# Editing a nanobody against a DUF448 domain-containing protein

The target is a DUF448 domain-containing protein from Desulfovibrio.

Target sequence: MPRREDDAAPHVPMRMCVICRERRHKATLSRHVKDEQGNLIIDATMTRPGRGWYVCDRPECLTRFAKFRPGARRKGGKNV

Starting nanobody, numbered sequentially along the chain: QVQLQESGGGLVQAGGSLRLSCAASGNISSFLYIGWYRQAPGKEREFVAGILGDLTLYADSVKGRFTISRDNAKNTVYLQMNSLKPEDTAVYYCAARLRGSEDVYWGQGTQVTVSS

Structure prediction before any mutation:
Amino acid sequence: MPRREDDAAPHVPMRMCVICRERRHKATLSRHVKDEQGNLIIDATMTRPGRGWYVCDRPECLTRFAKFRPGARRKGGKNV
Amino acid sequence: QVQLQESGGGLVQAGGSLRLSCAASGNISSFLYIGWYRQAPGKEREFVAGILGDLTLYADSVKGRFTISRDNAKNTVYLQMNSLKPEDTAVYYCAARLRGSEDVYWGQGTQVTVSS
């Protein structure tokens, strides 16, 4: 009986969804990067330089992602 | 593979409207992402609008003027472009990515020219 570990793709990239914080195959996530104004825009080709934010396509995650603001945290608490 | 065909481009006066269509082969409900990019002469291709799952996304330069939508039964995505400006002049490309793949598919493009 063949085992899937024997067919392993040892370089399957994983990334964390910024909303639910679960690790998922990169190919199931969308990558987003900051534009000049600091807003997140989709990087459909996954080739733009800079830090990427990944999100899964679950409706709960996408709904929350629409209001997500990277790096906009206040000291001592959650805000924005 | 996936084939994308844009239509609806043309010449329009500033302040006018156009609706672009992107017809896809296969079932667009299987796409992780489908949307629009544009490239003006001498510039890099830039994001315009897209659908990611149920989320619609827009570049700041088109918010309030452009609306993206889809019709799954027709395997077609639309870009309604209102209040057009000369700066919107570009070749508009449809782009898509299937779930579980890093491959991106592009259409051949449709020209939009906005005269002042």

All structures and binding effects described here are predicted by computation, and none is measured.

## 1. Asp54Val

Problem: Binder Asp54, in CDR2, only grazes target Leu62. What does Asp54Val do?

Solution: The design is predicted to bind better than the starting nanobody, and the edit is kept. Val54 rests against target Pro59 and Leu62, a nonpolar patch that probably suits valine more than a charged carboxylate.

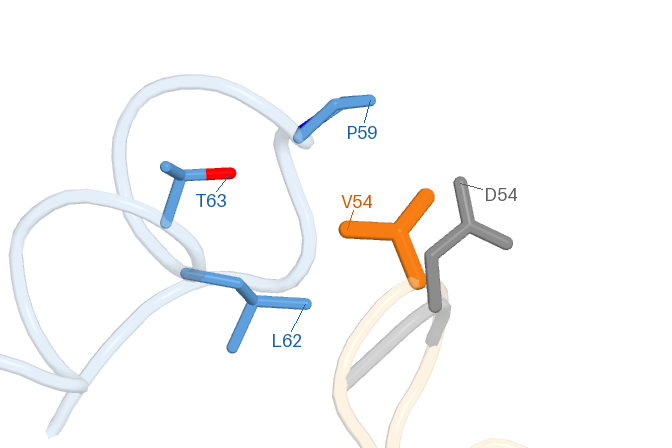
Asp54Val near target Pro59, Leu62 and Thr63, with the old side chain gray, the new one orange and target residues blue. Dashes in these pictures mark polar contacts in a single prediction; the text goes by what most predictions agree on, which may be fewer bonds.

## 2. Leu57Tyr

Problem: Leu57, in the binder's CDR2, lies against target Ile42. How does Leu57Tyr fare?

Solution: It matches the best design so far in silico, so leucine stays. Tyr57 still meets target Ile42 and both touches and hydrogen-bonds to target His32, while binder Val54 loses contact with target Pro59. The gains and losses may cancel.

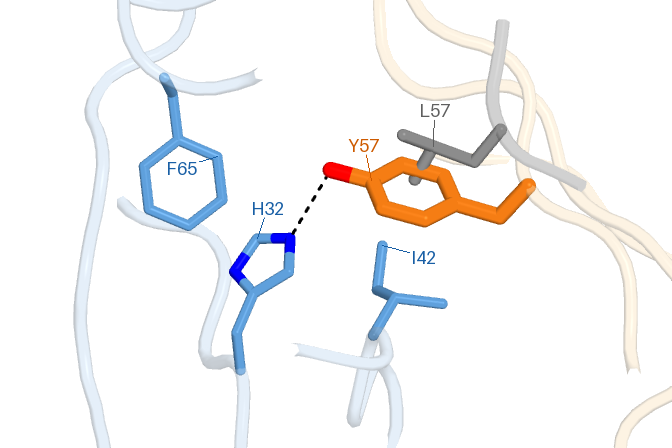
Leu57Tyr beside target His32, Ile42 and Phe65.

## 3. Glu102Tyr

Problem: Binder Glu102, in CDR3, contacts target Ala27. What follows from Glu102Tyr?

Solution: This design outperforms the best so far in silico and replaces it. Tyr102 spans target Lys26, Ala27 and Met46. Its ring probably covers their nonpolar portions better than glutamate can.

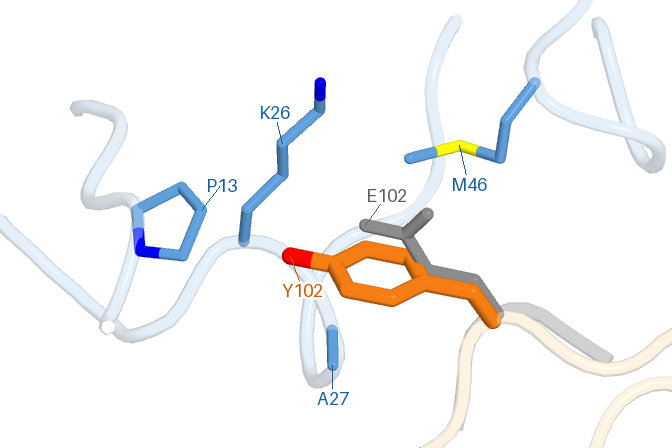
Glu102Tyr among target Pro13, Lys26, Ala27 and Met46.

## 4. Tyr102Leu

Problem: Binder Tyr102 now touches target Lys26, Ala27 and Met46. What happens with Tyr102Leu?

Solution: Predicted binding is about the same, and tyrosine is retained. Leu102 reaches target Lys26 and Ala27 only, which suggests that a sizeable hydrophobic group suffices without a ring or the Met46 contact.

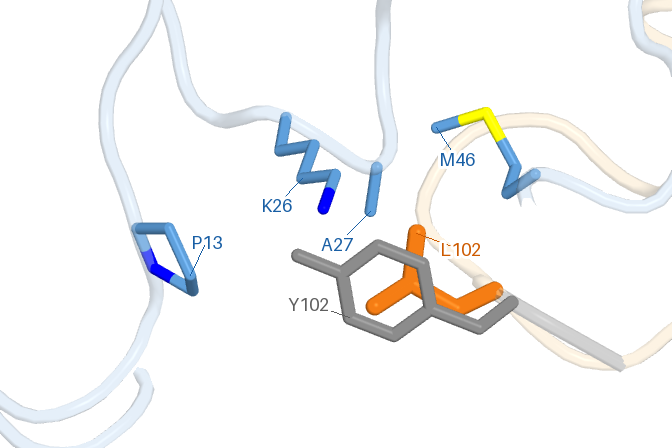
Tyr102Leu among target Pro13, Lys26, Ala27 and Met46.

## 5. Leu32Tyr

Problem: In CDR1, binder Leu32 sits against target Asp57. How does Leu32Tyr compare?

Solution: It is predicted to bind far worse than the best design so far and is dropped. Tyr32 contacts target Leu29 and Ser30 instead of Asp57, and binder Asp60 gains a hydrogen bond to target Asn39. The larger ring may not fit the space that leucine fills.

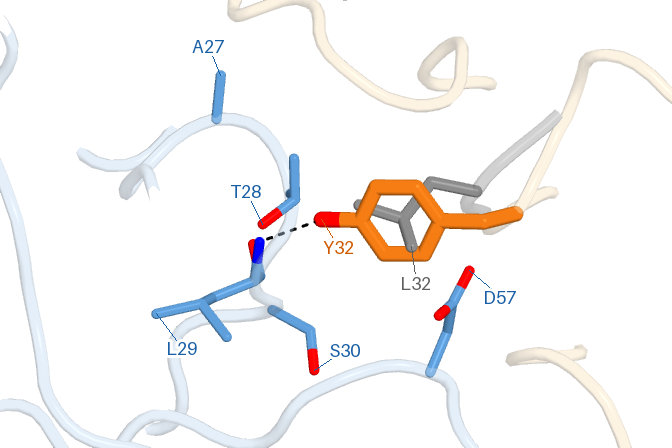
Leu32Tyr near target Leu29, Ser30 and Asp57.

## 6. Tyr102Asn

Problem: Binder Tyr102 covers target Lys26, Ala27 and Met46. What is the effect of Tyr102Asn?

Solution: In silico, the design underperforms the best so far, so tyrosine stays. Asn102 merely brushes target Ala27 and is probably too short and polar to cover this patch.

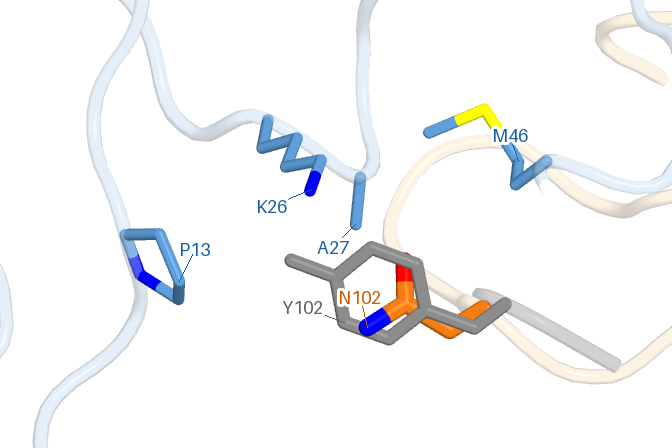
Tyr102Asn with target Pro13, Lys26, Ala27 and Met46.

## 7. Val104Ser

Problem: Val104, in the binder's CDR3, leans on target Thr45. What does Val104Ser do?

Solution: The design is predicted to bind worse, and valine remains. Ser104 still touches target Thr45, so the contacts alone do not explain the result. Serine may simply bury less nonpolar surface.

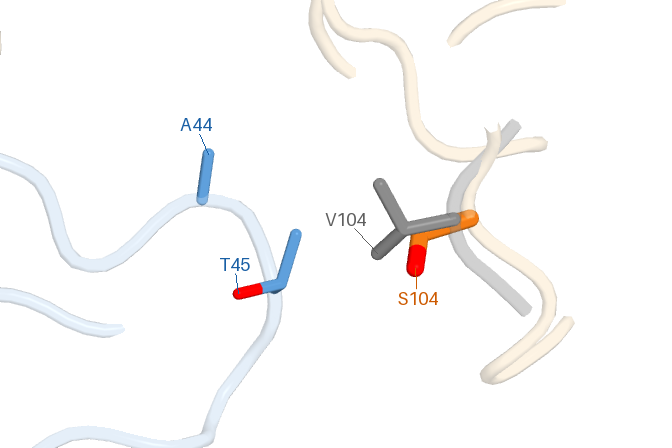
Val104Ser beside target Ala44 and Thr45.

## 8. Tyr102Lys

Problem: Binder Tyr102 lies across target Lys26, Ala27 and Met46. How does Tyr102Lys fare?

Solution: Lysine underperforms tyrosine in silico and is not adopted. Lys102 makes only a glancing contact with target Ala27. Length alone seems insufficient here, and a positive charge near target Lys26 may add a penalty.

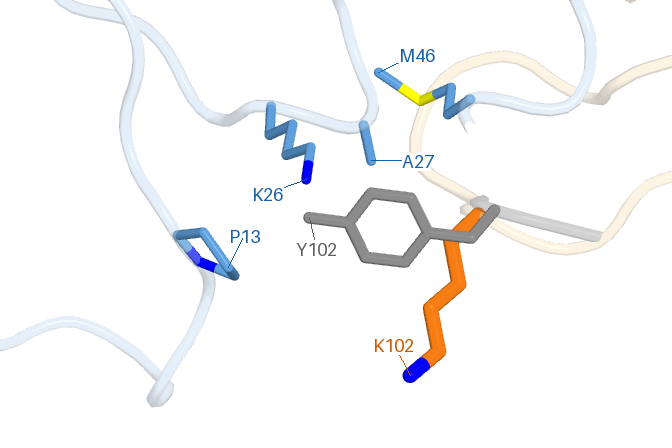
Tyr102Lys with target Pro13, Lys26, Ala27 and Met46.

## 9. Ser101Gln

Problem: Binder Ser101, in CDR3, scarcely reaches target Ala27. What comes of Ser101Gln?

Solution: The prediction is essentially unchanged, so serine stays. Gln101 also just skims target Ala27, and its longer side chain apparently finds no partner.

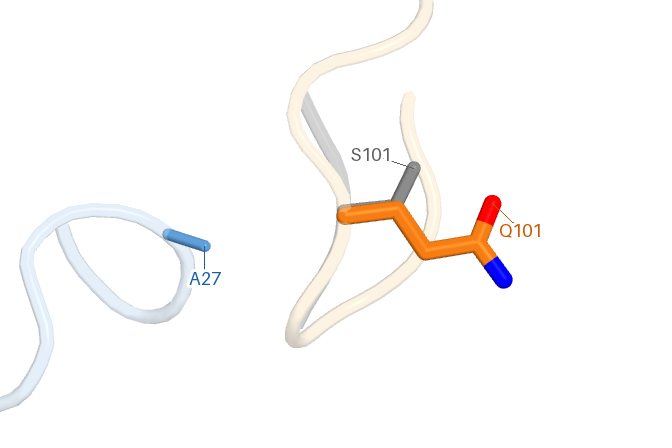
Ser101Gln near target Ala27.

## 10. Tyr33Glu

Problem: Binder Tyr33, in CDR1, rests on target Ile42 and Ala44. What happens with Tyr33Glu?

Solution: The design is predicted to bind better and becomes the best so far. Glu33 hydrogen-bonds to target Ser30 and keeps the Ala44 contact.

The binder's framework contacts shift too. Phe47 meets target Ile41, while Asp60 touches target Gln37, hydrogen-bonds to target Asn39 and is no longer close to the like charge of target Asp35. Binder Tyr37 and Trp106 lose their packing against target Ala44 and Thr45, respectively. Removing the bulky ring may let the binder settle more comfortably, though no single contact can be credited.

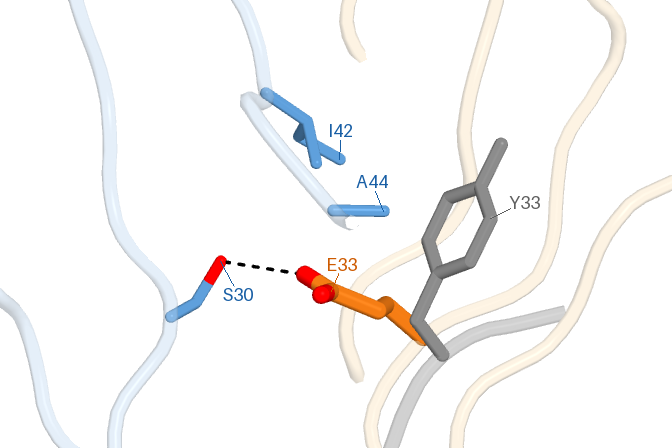
Tyr33Glu among target Ser30, Ile42 and Ala44.

## 11. Leu98Arg

Problem: In CDR3, binder Leu98 lightly brushes target Ala27. How does Leu98Arg compare?

Solution: It ties with the best design so far in silico and is set aside. Arg98 has equally little contact with target Ala27, so this side chain probably contributes little.

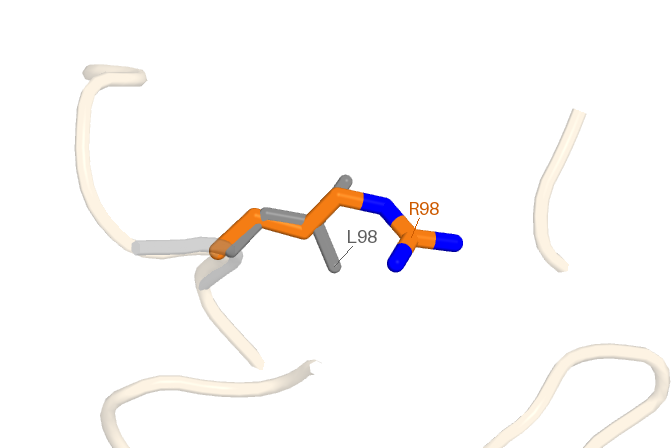
Leu98Arg, with no target residue close enough to be drawn.

## 12. Asp103Tyr

Problem: Binder Asp103, in CDR3, has no lasting contact with the target. What does Asp103Tyr do?

Solution: Predicted binding holds level, and aspartate stays. Tyr103 finds no steady partner either, which likely explains why such different chemistry matters so little.

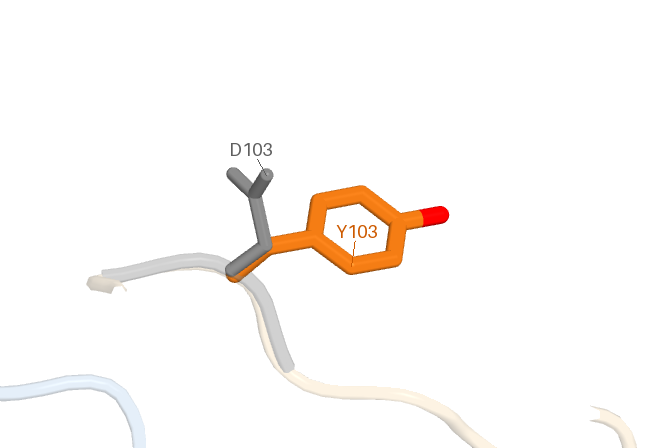
Asp103Tyr, with no target residue near enough to appear.

## 13. Leu57His

Problem: Binder Leu57 sits against target Ile42. What is the effect of Leu57His?

Solution: The design underperforms the best so far by a wide margin in silico and is discarded. His57 touches target His32 and Ile42, as the tolerated tyrosine does, but lacks its hydrogen bond. Burying a more polar ring against Ile42 without that compensation may be costly.

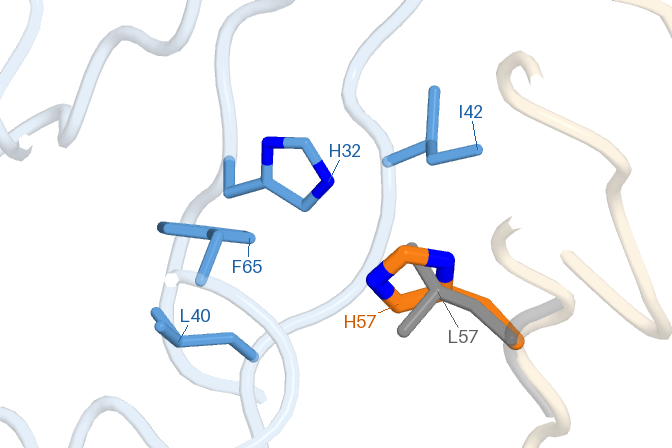
Leu57His among target His32, Leu40, Ile42 and Phe65.

## 14. Leu55Gly

Problem: Binder Leu55, in CDR2, contacts Leu62, Phe65 and Ala66 on a target helix. What follows from Leu55Gly?

Solution: This design is predicted to bind far worse, so leucine is retained. Gly55 makes no stable contact, and binder Val54 also loses target Leu62. Removing the side chain probably dismantles a hydrophobic cluster, and glycine may loosen the loop as well.

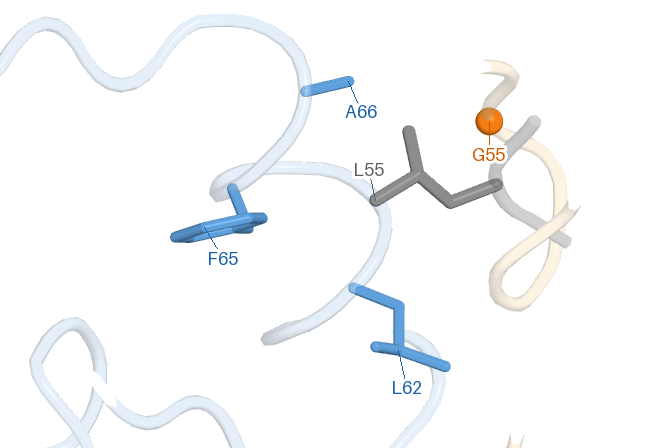
Leu55Gly beside target Leu62, Phe65 and Ala66.

## 15. Gly100Ser

Problem: The backbone of binder Gly100, in CDR3, hydrogen-bonds to that of target Ala27. How does Gly100Ser fare?

Solution: The two designs perform about equally in silico, and glycine stays. Ser100 only grazes target Ala27 and Thr28, without the backbone bond. The contacts do not explain why that loss is tolerated.

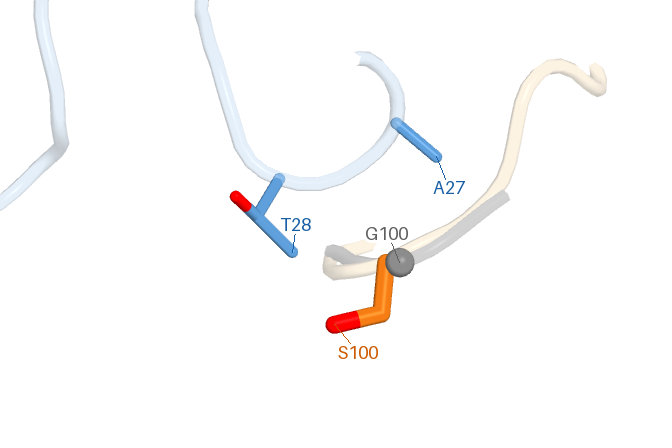
Gly100Ser near target Ala27 and Thr28.

## 16. Glu33Thr

Problem: Binder Glu33 hydrogen-bonds to target Ser30 and touches target Ala44. What happens with Glu33Thr?

Solution: The design is predicted to bind about as well as the best so far, so glutamate remains. Thr33 only skims target Ser30, Ile42 and Ala44, and most of the framework changes from design 10 reverse. The earlier gain therefore seems to owe more to removing tyrosine than to the new hydrogen bonds.

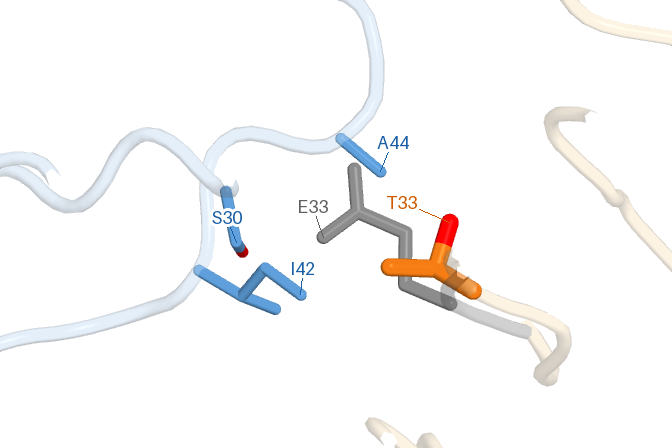
Glu33Thr among target Ser30, Ile42 and Ala44.

## The final design and what the target wants

The best design overall is design 10, carrying Tyr33Glu + Asp54Val + Glu102Tyr. It is predicted to bind far better than the starting nanobody, and its interface is modelled with confidence.

Final sequence: QVQLQESGGGLVQAGGSLRLSCAASGNISSFLEIGWYRQAPGKEREFVAGILGVLTLYADSVKGRFTISRDNAKNTVYLQMNSLKPEDTAVYYCAARLRGSYDVYWGQGTQVTVSS

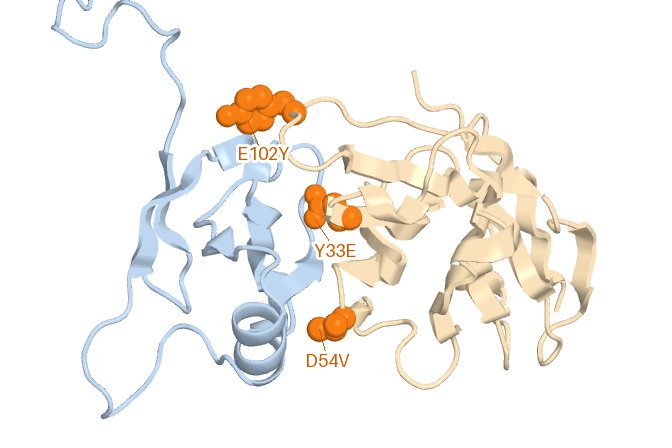
The final complex, with the target pale blue, the binder pale orange and the side chains of Tyr33Glu + Asp54Val + Glu102Tyr as orange spheres.

The predictions favor hydrophobic side chains at several binder positions. In CDR2, Val54 and Leu55 cover the target helix around Leu62, and leucine or tyrosine at 57 covers target Ile42. In CDR3, tyrosine or leucine at 102 suits target Lys26 and Ala27, while valine at 104 suits target Thr45. In CDR1, they favor leucine at 32 and something smaller than tyrosine at 33, either glutamate or threonine.

The modelled interface also includes binder Arg97 bonding to the backbone of target Ala27 and Leu29, binder Arg99 forming a salt bridge with target Asp57, and contacts from binder Phe47, Leu52 and Asp60. No edit tests these positions.

The predictions argue against tyrosine at binder positions 32 and 33, aspartate at 54, glycine at 55, histidine at 57, serine at 104, and charged or small polar residues at 102. The edits tried at 98, 100, 101 and 103 make little predicted difference.